# Nanobody substitutions on the helical face of an IDEAL domain

A phenylalanine, set among leucines and bordered by charged side chains, marks this helical site on an IDEAL domain-containing protein from Bacillaceae.

Target sequence: MKRHLLNSPQSDESSIHSLLAEMILDEALLNFRKEKIEQEIDRALCEKNKDDFLRLCKELNELHRQYGYTM

Starting nanobody (VHH): EVQLVESGGGLVQPGGSLRLSCAASGFTFSFFPMSWVRQAPGKGLEWVATITGSGRATDYVDSVKGRFTISRDNAKKSLYLQMNSLRAEDTAVYYCAKNNGGGGEFDSRGQGTLVTVSS

Folding the sequences together gives this model.
């Protein structure tokens, strides 16, 4: 079991900056993955590739679920 | 929860036009491809058209190509189907559906809106 150790105010401020940086990176990665999947979906629809289209829609559902993306 | 509400159906003469709307809520609308499907009386579901989340790509069943146009407005979370040159065989309940592009499984669909094409 870990004990919570409270550090100096600078340690708390550093932890907040690290958390914010992780949130910004996670959002950027989500948007990149979403755009790549969307490009593949556009291609699959134009090529009438139903198997790819359905697979890519499932990947998009999983991405949405994994990151809790809500609008 | 996912909610899809279709509207705009009605009675129209052959050769007429209608515009169907679908209001979406409960999910990130812009993320997903959207489709229109229809069910004629006594028949199974027929896929009509699909548009990708970005709106960049569309596809249609052959019987409606050149007559129907699918579109979306992601800011309004709305899907549309412009139906021109309507024929008696277009008579059906039209459903807005999430995710599917050519038949097969649909994640969700609404209650439908009835389109009747009759003299």
């Amino acid at each position: 079991m870990k004990r919570h150790l409270l550090n100096s105010p600078q340690s708390d401020e550093s932890s907040i900056h690290s958390l914010l940086a992780e949130m910004i990176l996670d959002e950027a990665l989500l948007n990149f993955r979403k755009e790549k999947i969307e490009q593949e979906i556009d291609r699959a629809l134009c090529e009438k590739n139903k198997d790819d289209f359905l697979r890519l829609c499932k990947e998009l559902n999983e991405l949405h679920r994994q990151y809790g993306y809500t609008m | 929860e996912v909610q899809l509400v279709e509207s705009g159906g009605g009675l129209v003469q052959p050769g007429g036009s209608l515009r169907l709307s679908c209001a979406a809520s409960g999910f990130t609308f812009s993320f997903f491809p959207m489709s229109w499907v229809r069910q004629a009386p006594g028949k199974g579901l027929e896929w009509v058209a699909t548009i990708t989340g970005s709106g960049r790509a569309t596809d249609y069943v052959d019987s409606v190509k050149g007559r129907f146009t699918i579109s979306r407005d992601n800011a309004k979370k709305s899907l549309y189907l412009q139906m021109n040159s309507l024929r008696a065989e277009d008579t059906a309940v039209y459903y807005c559906a999430k995710n599917n592009g050519g038949g097969g499984e649909f994640d969700s669909r609404g209650q439908g809106t009835l389109v009747t094409v009759s003299s």

Numbering is sequential along each chain and follows no antibody scheme. All structures and changes in binding described here were computed, and none was measured.

At the start, that phenylalanine, target Phe53, lay against binder Pro33 and Thr50. The binder's CDR1 loop covered target Leu60 and His64, CDR2 faced target Asp42, Leu45 and Lys48, and CDR3 hydrogen-bonded to target Lys50 and Asn61. Each candidate was made from, and compared with, the best design so far, called the baseline.

## 1. F32T

F32T came out behind the starting design in the prediction. In CDR1, Phe32 had rested against target Leu60, Asn61 and His64, and with threonine the binder could not be placed reliably. The smaller side chain probably covered too little of that helix. Phe32 stayed.

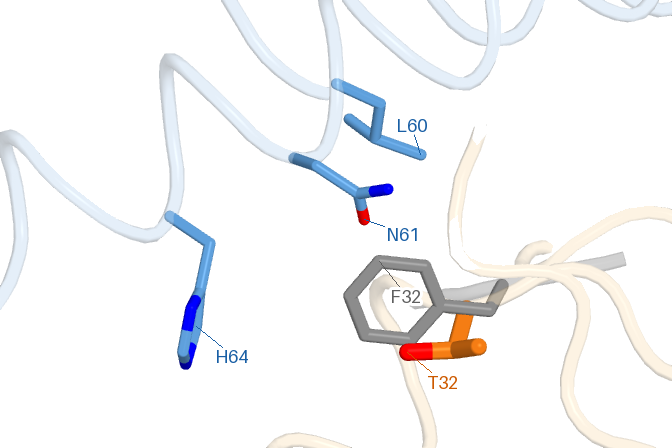
F32T beside target Leu60, Asn61 and His64, with the old side chain gray, the new one orange and target residues blue. Here and below, any dashes link polar atoms that lie close in one sampled model; the discussion ignores those that don't recur across predictions.

## 2. T50V + D59Q

Computed binding went up sharply with T50V + D59Q, which became the baseline. In CDR2, Val50 kept threonine's contacts with target Leu45 and Phe53, with a methyl replacing the hydroxyl, plausibly a better match for this nonpolar patch. Gln59 exchanged aspartate's salt bridge to target Lys48 for packing against that residue, stayed against target Leu45 and hydrogen-bonded to its backbone.

Nearby contacts shifted too: binder Phe31 reached target Leu30, while binder Thr52 lost its hydrogen bond to target Asp42. Neither substitution was tested alone, so the gain belongs to the pair.

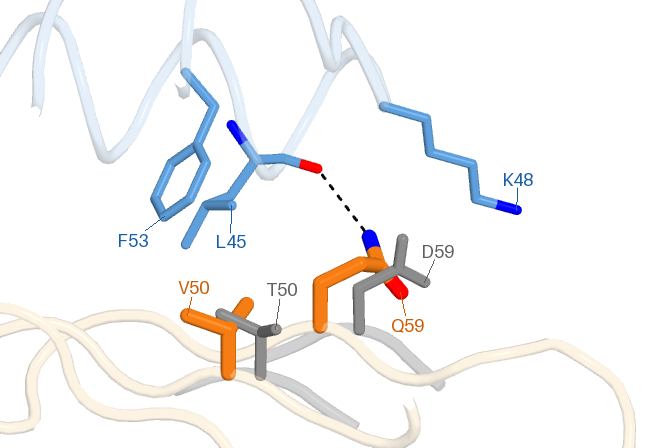
T50V and D59Q with target Leu45, Lys48 and Phe53.

## 3. P33Y + T58M + G101L

P33Y + T58M + G101L was predicted to impair binding severely and was dropped. Pro33 in CDR1 had sat against target Phe53 and Leu60, whereas Thr58 in CDR2 and Gly101 in CDR3 only grazed the target. No dependable complex emerged. Tyrosine may have been too large for proline's place, though the other substitutions could have contributed.

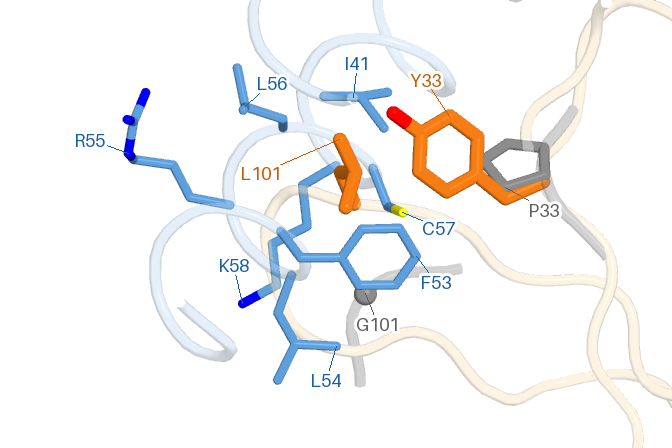
P33Y and G101L laid onto the earlier pose, near target Ile41, Phe53, Leu54, Cys57 and Lys58.

## 4. S30V + F32H

With S30V + F32H, the nanobody was far less likely to bind, by the model. Binder Ser30 had only brushed target Lys34, while Phe32 had leaned on target Asn61 and His64. The new contacts were uncertain, but histidine's smaller, more polar ring may have been a poor replacement for phenylalanine. The baseline stood.

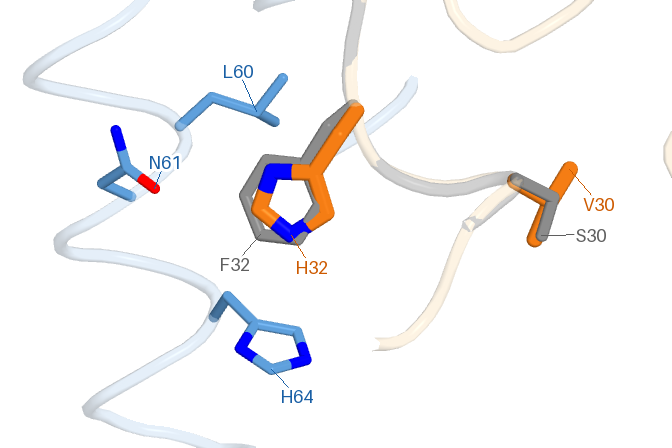
S30V and F32H superimposed on the earlier pose, with target Leu60, Asn61 and His64.

## 5. F32Y + G104L

F32Y + G104L fell far behind in the prediction and was set aside. Tyrosine added a hydroxyl to the ring facing target Asn61 and His64, and leucine replaced a CDR3 glycine with no consistent target contact. The model found no convincing placement. The hydroxyl may have fitted badly, or losing glycine may have distorted the loop.

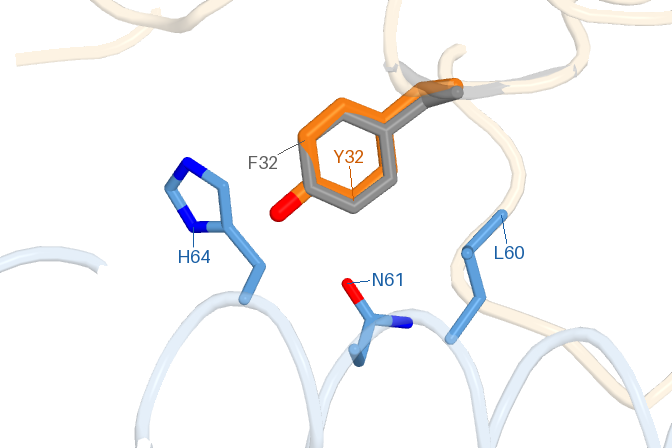
F32Y laid onto the earlier pose beside target Leu60, Asn61 and His64.

## 6. G55S + Q59D + G101Y

G55S + Q59D + G101Y was predicted to improve binding, and all three were carried forward. Binder Gly101 had skimmed target Leu54, Cys57 and Lys58, whereas Tyr101 lay against target Leu45, Lys48, Lys50 and Phe53. An aromatic ring suits such a surface, since lysine's hydrocarbon stem can extend a nonpolar patch.

Binder Asp59 restored its salt bridge to target Lys48 at the cost of glutamine's contacts, and Ser55, like the glycine before it, made no lasting contact. Elsewhere, binder Asn99 regained a hydrogen bond to target Asn61, while binder Asp62 lost a salt bridge to target Lys48. The tyrosine is a plausible source of the gain, but its effect was not isolated.

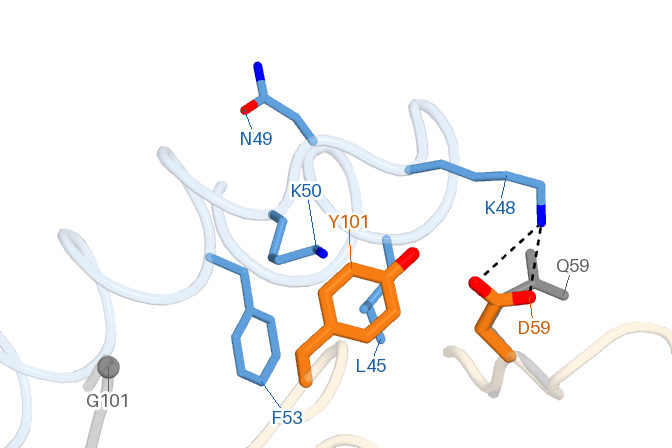
G101Y and Q59D with target Leu45, Lys48, Lys50 and Phe53, the old binder laid onto the new pose.

## 7. T28H + Y101Q

Computed binding dropped steeply with T28H + Y101Q, so neither was kept. Thr28 in CDR1 had hydrogen-bonded to target His64, and binder Tyr101 had covered the patch around target Phe53. The candidate had no trustworthy pose. Glutamine probably could not replace the ring's broad surface, and histidine may have disrupted the hydrogen bond as well.

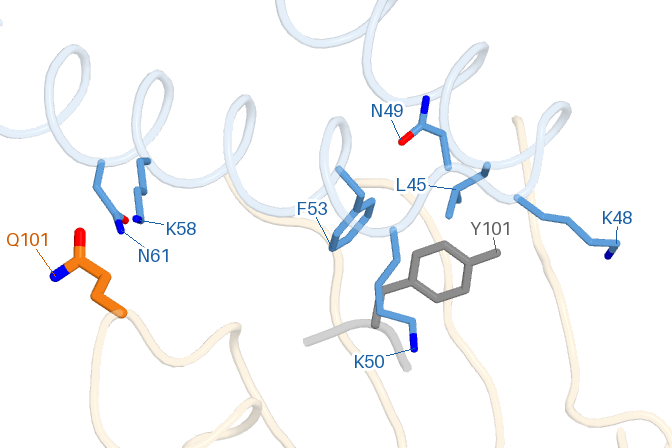
Y101Q placed on the earlier pose, near target Leu45, Lys48, Lys50 and Phe53.

## 8. F31T + S54N + N99W

F31T + S54N + N99W was expected to hurt binding badly and was discarded. It altered all three loops: Phe31 had nestled among target Lys34, Leu60, Leu63 and His64, Ser54 had hydrogen-bonded to target Glu38, and Asn99 had touched target Cys57 and hydrogen-bonded to Asn61. With the new arrangement unresolved, lost nonpolar cover, broken hydrogen bonds and crowding by tryptophan all remained possible causes.

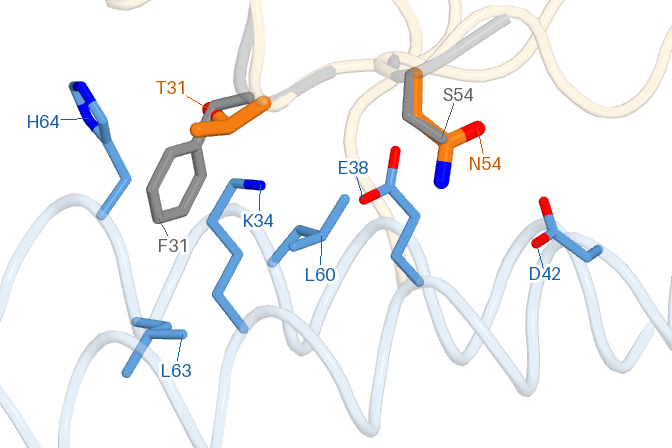
F31T and S54N laid onto the earlier pose, with target Lys34, Glu38, Leu60, Leu63 and His64.

## 9. F31P + V50E + D59N

The prediction put F31P + V50E + D59N far behind, leaving the baseline in place. Proline removed the binder's Phe31 ring, glutamate put a charge where Val50 had met target Leu45 and Phe53, and asparagine removed the charge that paired with target Lys48. Any of these could explain why no credible complex was found.

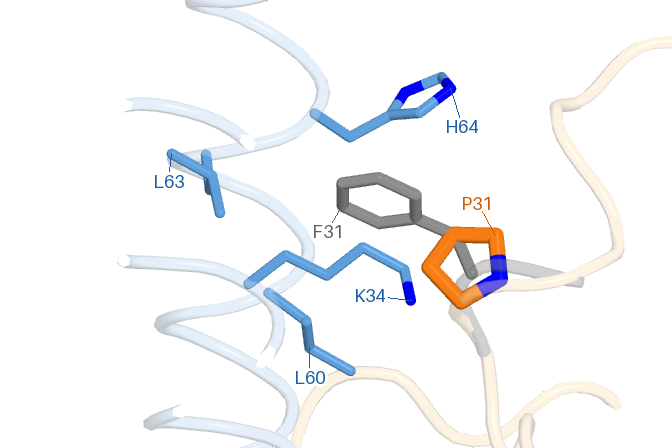
F31P superimposed on the earlier pose among target Lys34, Leu60, Leu63 and His64.

## 10. T52R + S54Y + G102S

By the model, T52R + S54Y + G102S made binding much less likely, and it went no further. Binder Thr52 had lightly touched target Glu38, Ile41, Asp42 and Leu45, and Ser54 had hydrogen-bonded to target Glu38. The backbone of binder Gly102 had hydrogen-bonded to target Lys50. Although arginine might seem suited to the nearby acids, the binder's position became uncertain. CDR2 may have lacked room for two large side chains.

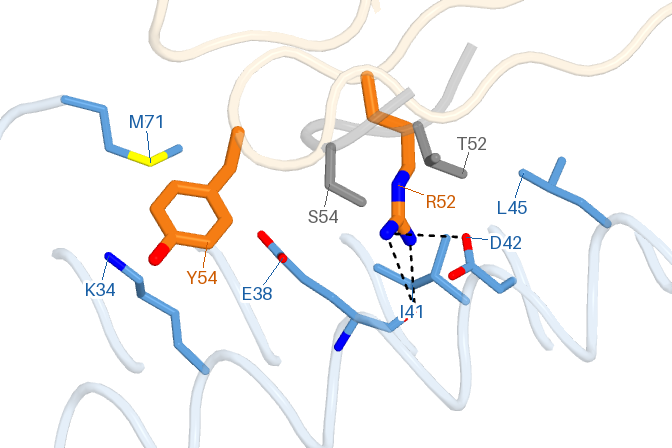
T52R and S54Y near target Lys34, Glu38, Ile41, Asp42 and Leu45.

## 11. F31R + S54N + Y101V

F31R + S54N + Y101V brought a large fall in computed binding and was not retained. It removed the binder's rings from target Leu60 and Leu63 on one side and target Leu45 and Phe53 on the other, and changed the serine bonded to target Glu38. No reliable pose resulted. Charged arginine and short valine were probably poor substitutes for aromatic packing.

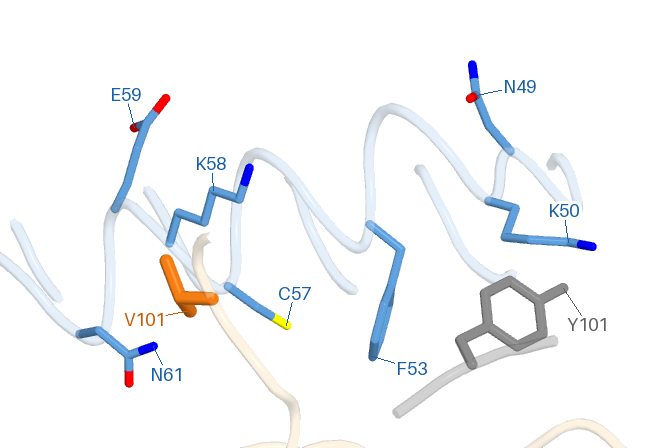
Y101V laid onto the earlier pose, near target Lys50, Phe53, Cys57 and Lys58.

## 12. P33D + R56N

P33D + R56N was predicted to impair binding greatly, and the baseline held. Binder Pro33 had contacted target Ile41, Phe53 and Cys57, while Arg56 in CDR2 had formed salt bridges with target Glu35, Glu38 and Asp42. The new contacts could not be established, but adding a charge at a nonpolar patch and removing one opposite an acidic cluster were both likely liabilities.

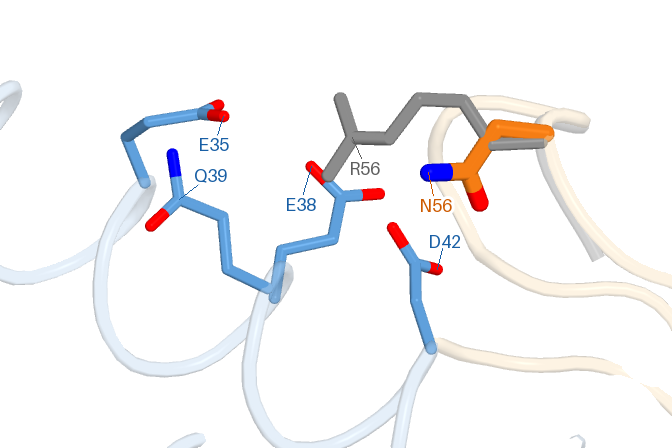
R56N placed on the earlier pose, facing target Glu35, Glu38, Gln39 and Asp42.

## 13. N100Y

N100Y came out ahead in the prediction and became the baseline. In CDR3, Tyr100 only grazed target Phe53, as asparagine had, and binder Arg56 lost its salt bridge to target Glu38. These contacts did not explain the gain.

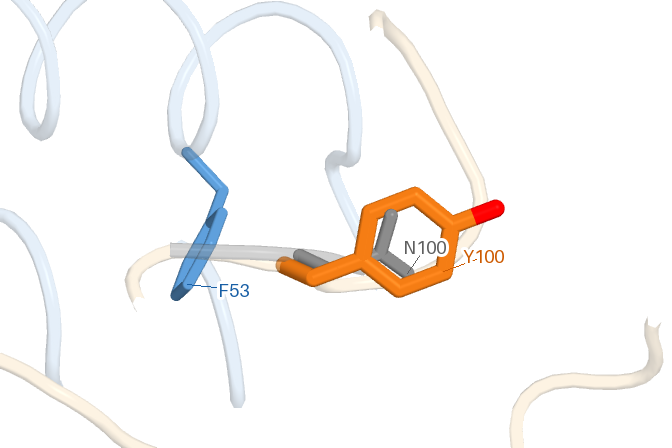
N100Y beside target Phe53.

## 14. T58I

T58I left computed binding about level and was not adopted. Both side chains made only glancing contact with target Leu45, suggesting that this CDR2 position was too peripheral for added hydrophobicity to matter. A hydrogen bond appeared between binder Lys98 and target Asn61, without evident benefit.

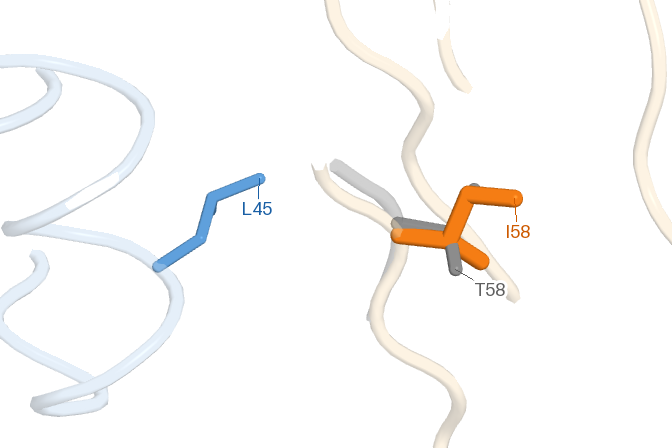
T58I beside target Leu45.

## 15. D59F + K98H + Y100V

D59F + K98H + Y100V was expected to hurt binding severely and was rejected. Binder Asp59 had paired with target Lys48, whereas Lys98 and Tyr100 in CDR3 had scarcely reached target Asn61 and Phe53, respectively. The candidate could not be positioned with confidence. Losing the salt bridge was one plausible cause, and a change in loop shape from His98 another.

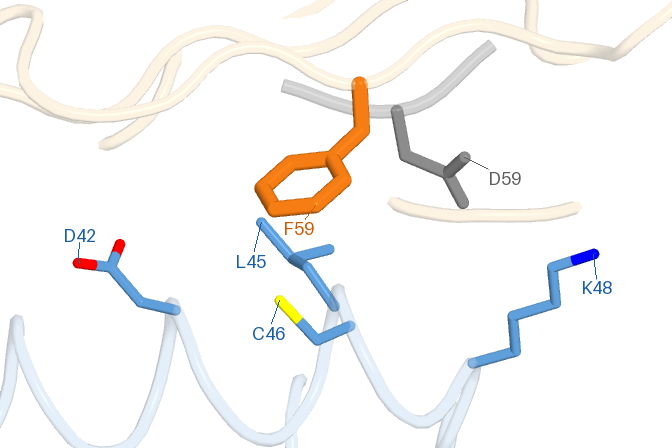
D59F near target Asp42, Leu45, Cys46 and Lys48.

## 16. Y100V

Y100V alone made no appreciable difference to predicted binding, so Tyr100 remained. Valine brushed target Phe53 just as tyrosine had. The position apparently did not need a ring, and the previous candidate's loss more likely came from D59F, K98H or the combination.

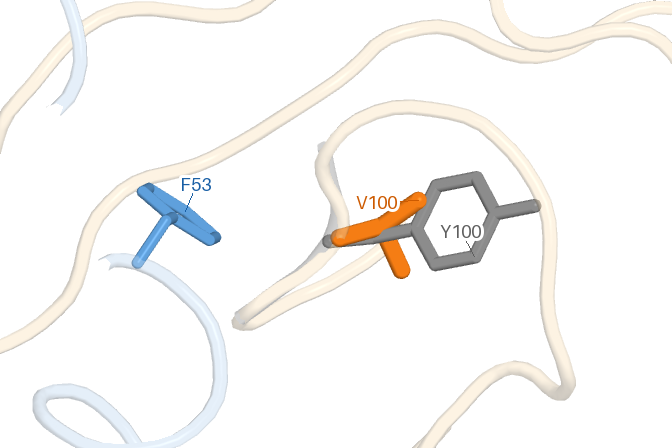
Y100V beside target Phe53.

## 17. G53Y

Computed binding went down sharply with G53Y, and glycine was kept. In CDR2, Gly53 had hydrogen-bonded through its backbone to target Glu38. Tyrosine lost that bond, although it lay against target Lys34 and Glu38 and hydrogen-bonded to Glu35, and binder Arg56 regained its salt bridge to target Glu38. The close backbone approach that glycine allows may have been worth more than all these additions.

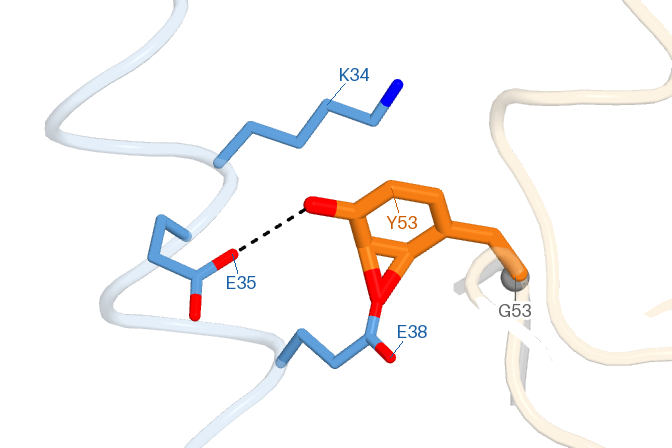
G53Y with target Lys34, Glu35 and Glu38.

## The final design and what the target favors

The best design overall was candidate 13: EVQLVESGGGLVQPGGSLRLSCAASGFTFSFFPMSWVRQAPGKGLEWVAVITGSSRATDYVDSVKGRFTISRDNAKKSLYLQMNSLRAEDTAVYYCAKNYYGGGEFDSRGQGTLVTVSS

It carried T50V + G55S + N100Y + G101Y, with position 59 back at aspartate. It came out far ahead of the start in the prediction, and its modelled interface was moderately confident.

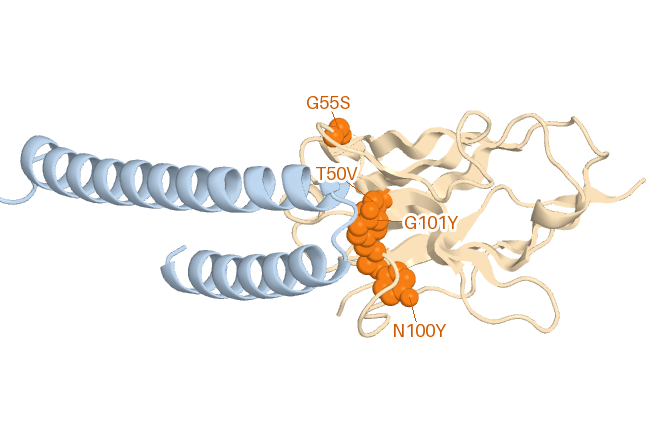
The final complex, with the target pale blue, the binder pale orange and side chains that differ from the start as orange spheres.

The predictions favor nonpolar cover over two neighboring patches. Around target Leu45 and Phe53, this came from the binder's compact Pro33 and Val50 and aromatic Tyr101. Around target Leu60 and His64, it came from binder Phe31 and Phe32. Every candidate that replaced either phenylalanine fell behind, though only F32T was tested alone.

At the edges, the predictions favor complementary charge: binder Arg56 opposite target Glu35 and Asp42, and binder Asp59 opposite target Lys48, where glutamine also appeared workable. Small residues supplied the hydrogen bonds, with binder Gly53 and Ser54 reaching target Glu38, Thr28 reaching target His64, and Asn99 reaching target Asn61. There was some latitude at binder position 58, which accepted threonine or isoleucine, and at position 100, where tyrosine beat asparagine and valine did about as well as tyrosine.

The predictions argue against bulk at binder position 53, even when it adds contacts. Less certainly, because most of the evidence came from combined substitutions, they also argue against enlarging positions 33, 52 and 54, removing the interface rings, placing charges on the nonpolar patches, or giving up Arg56.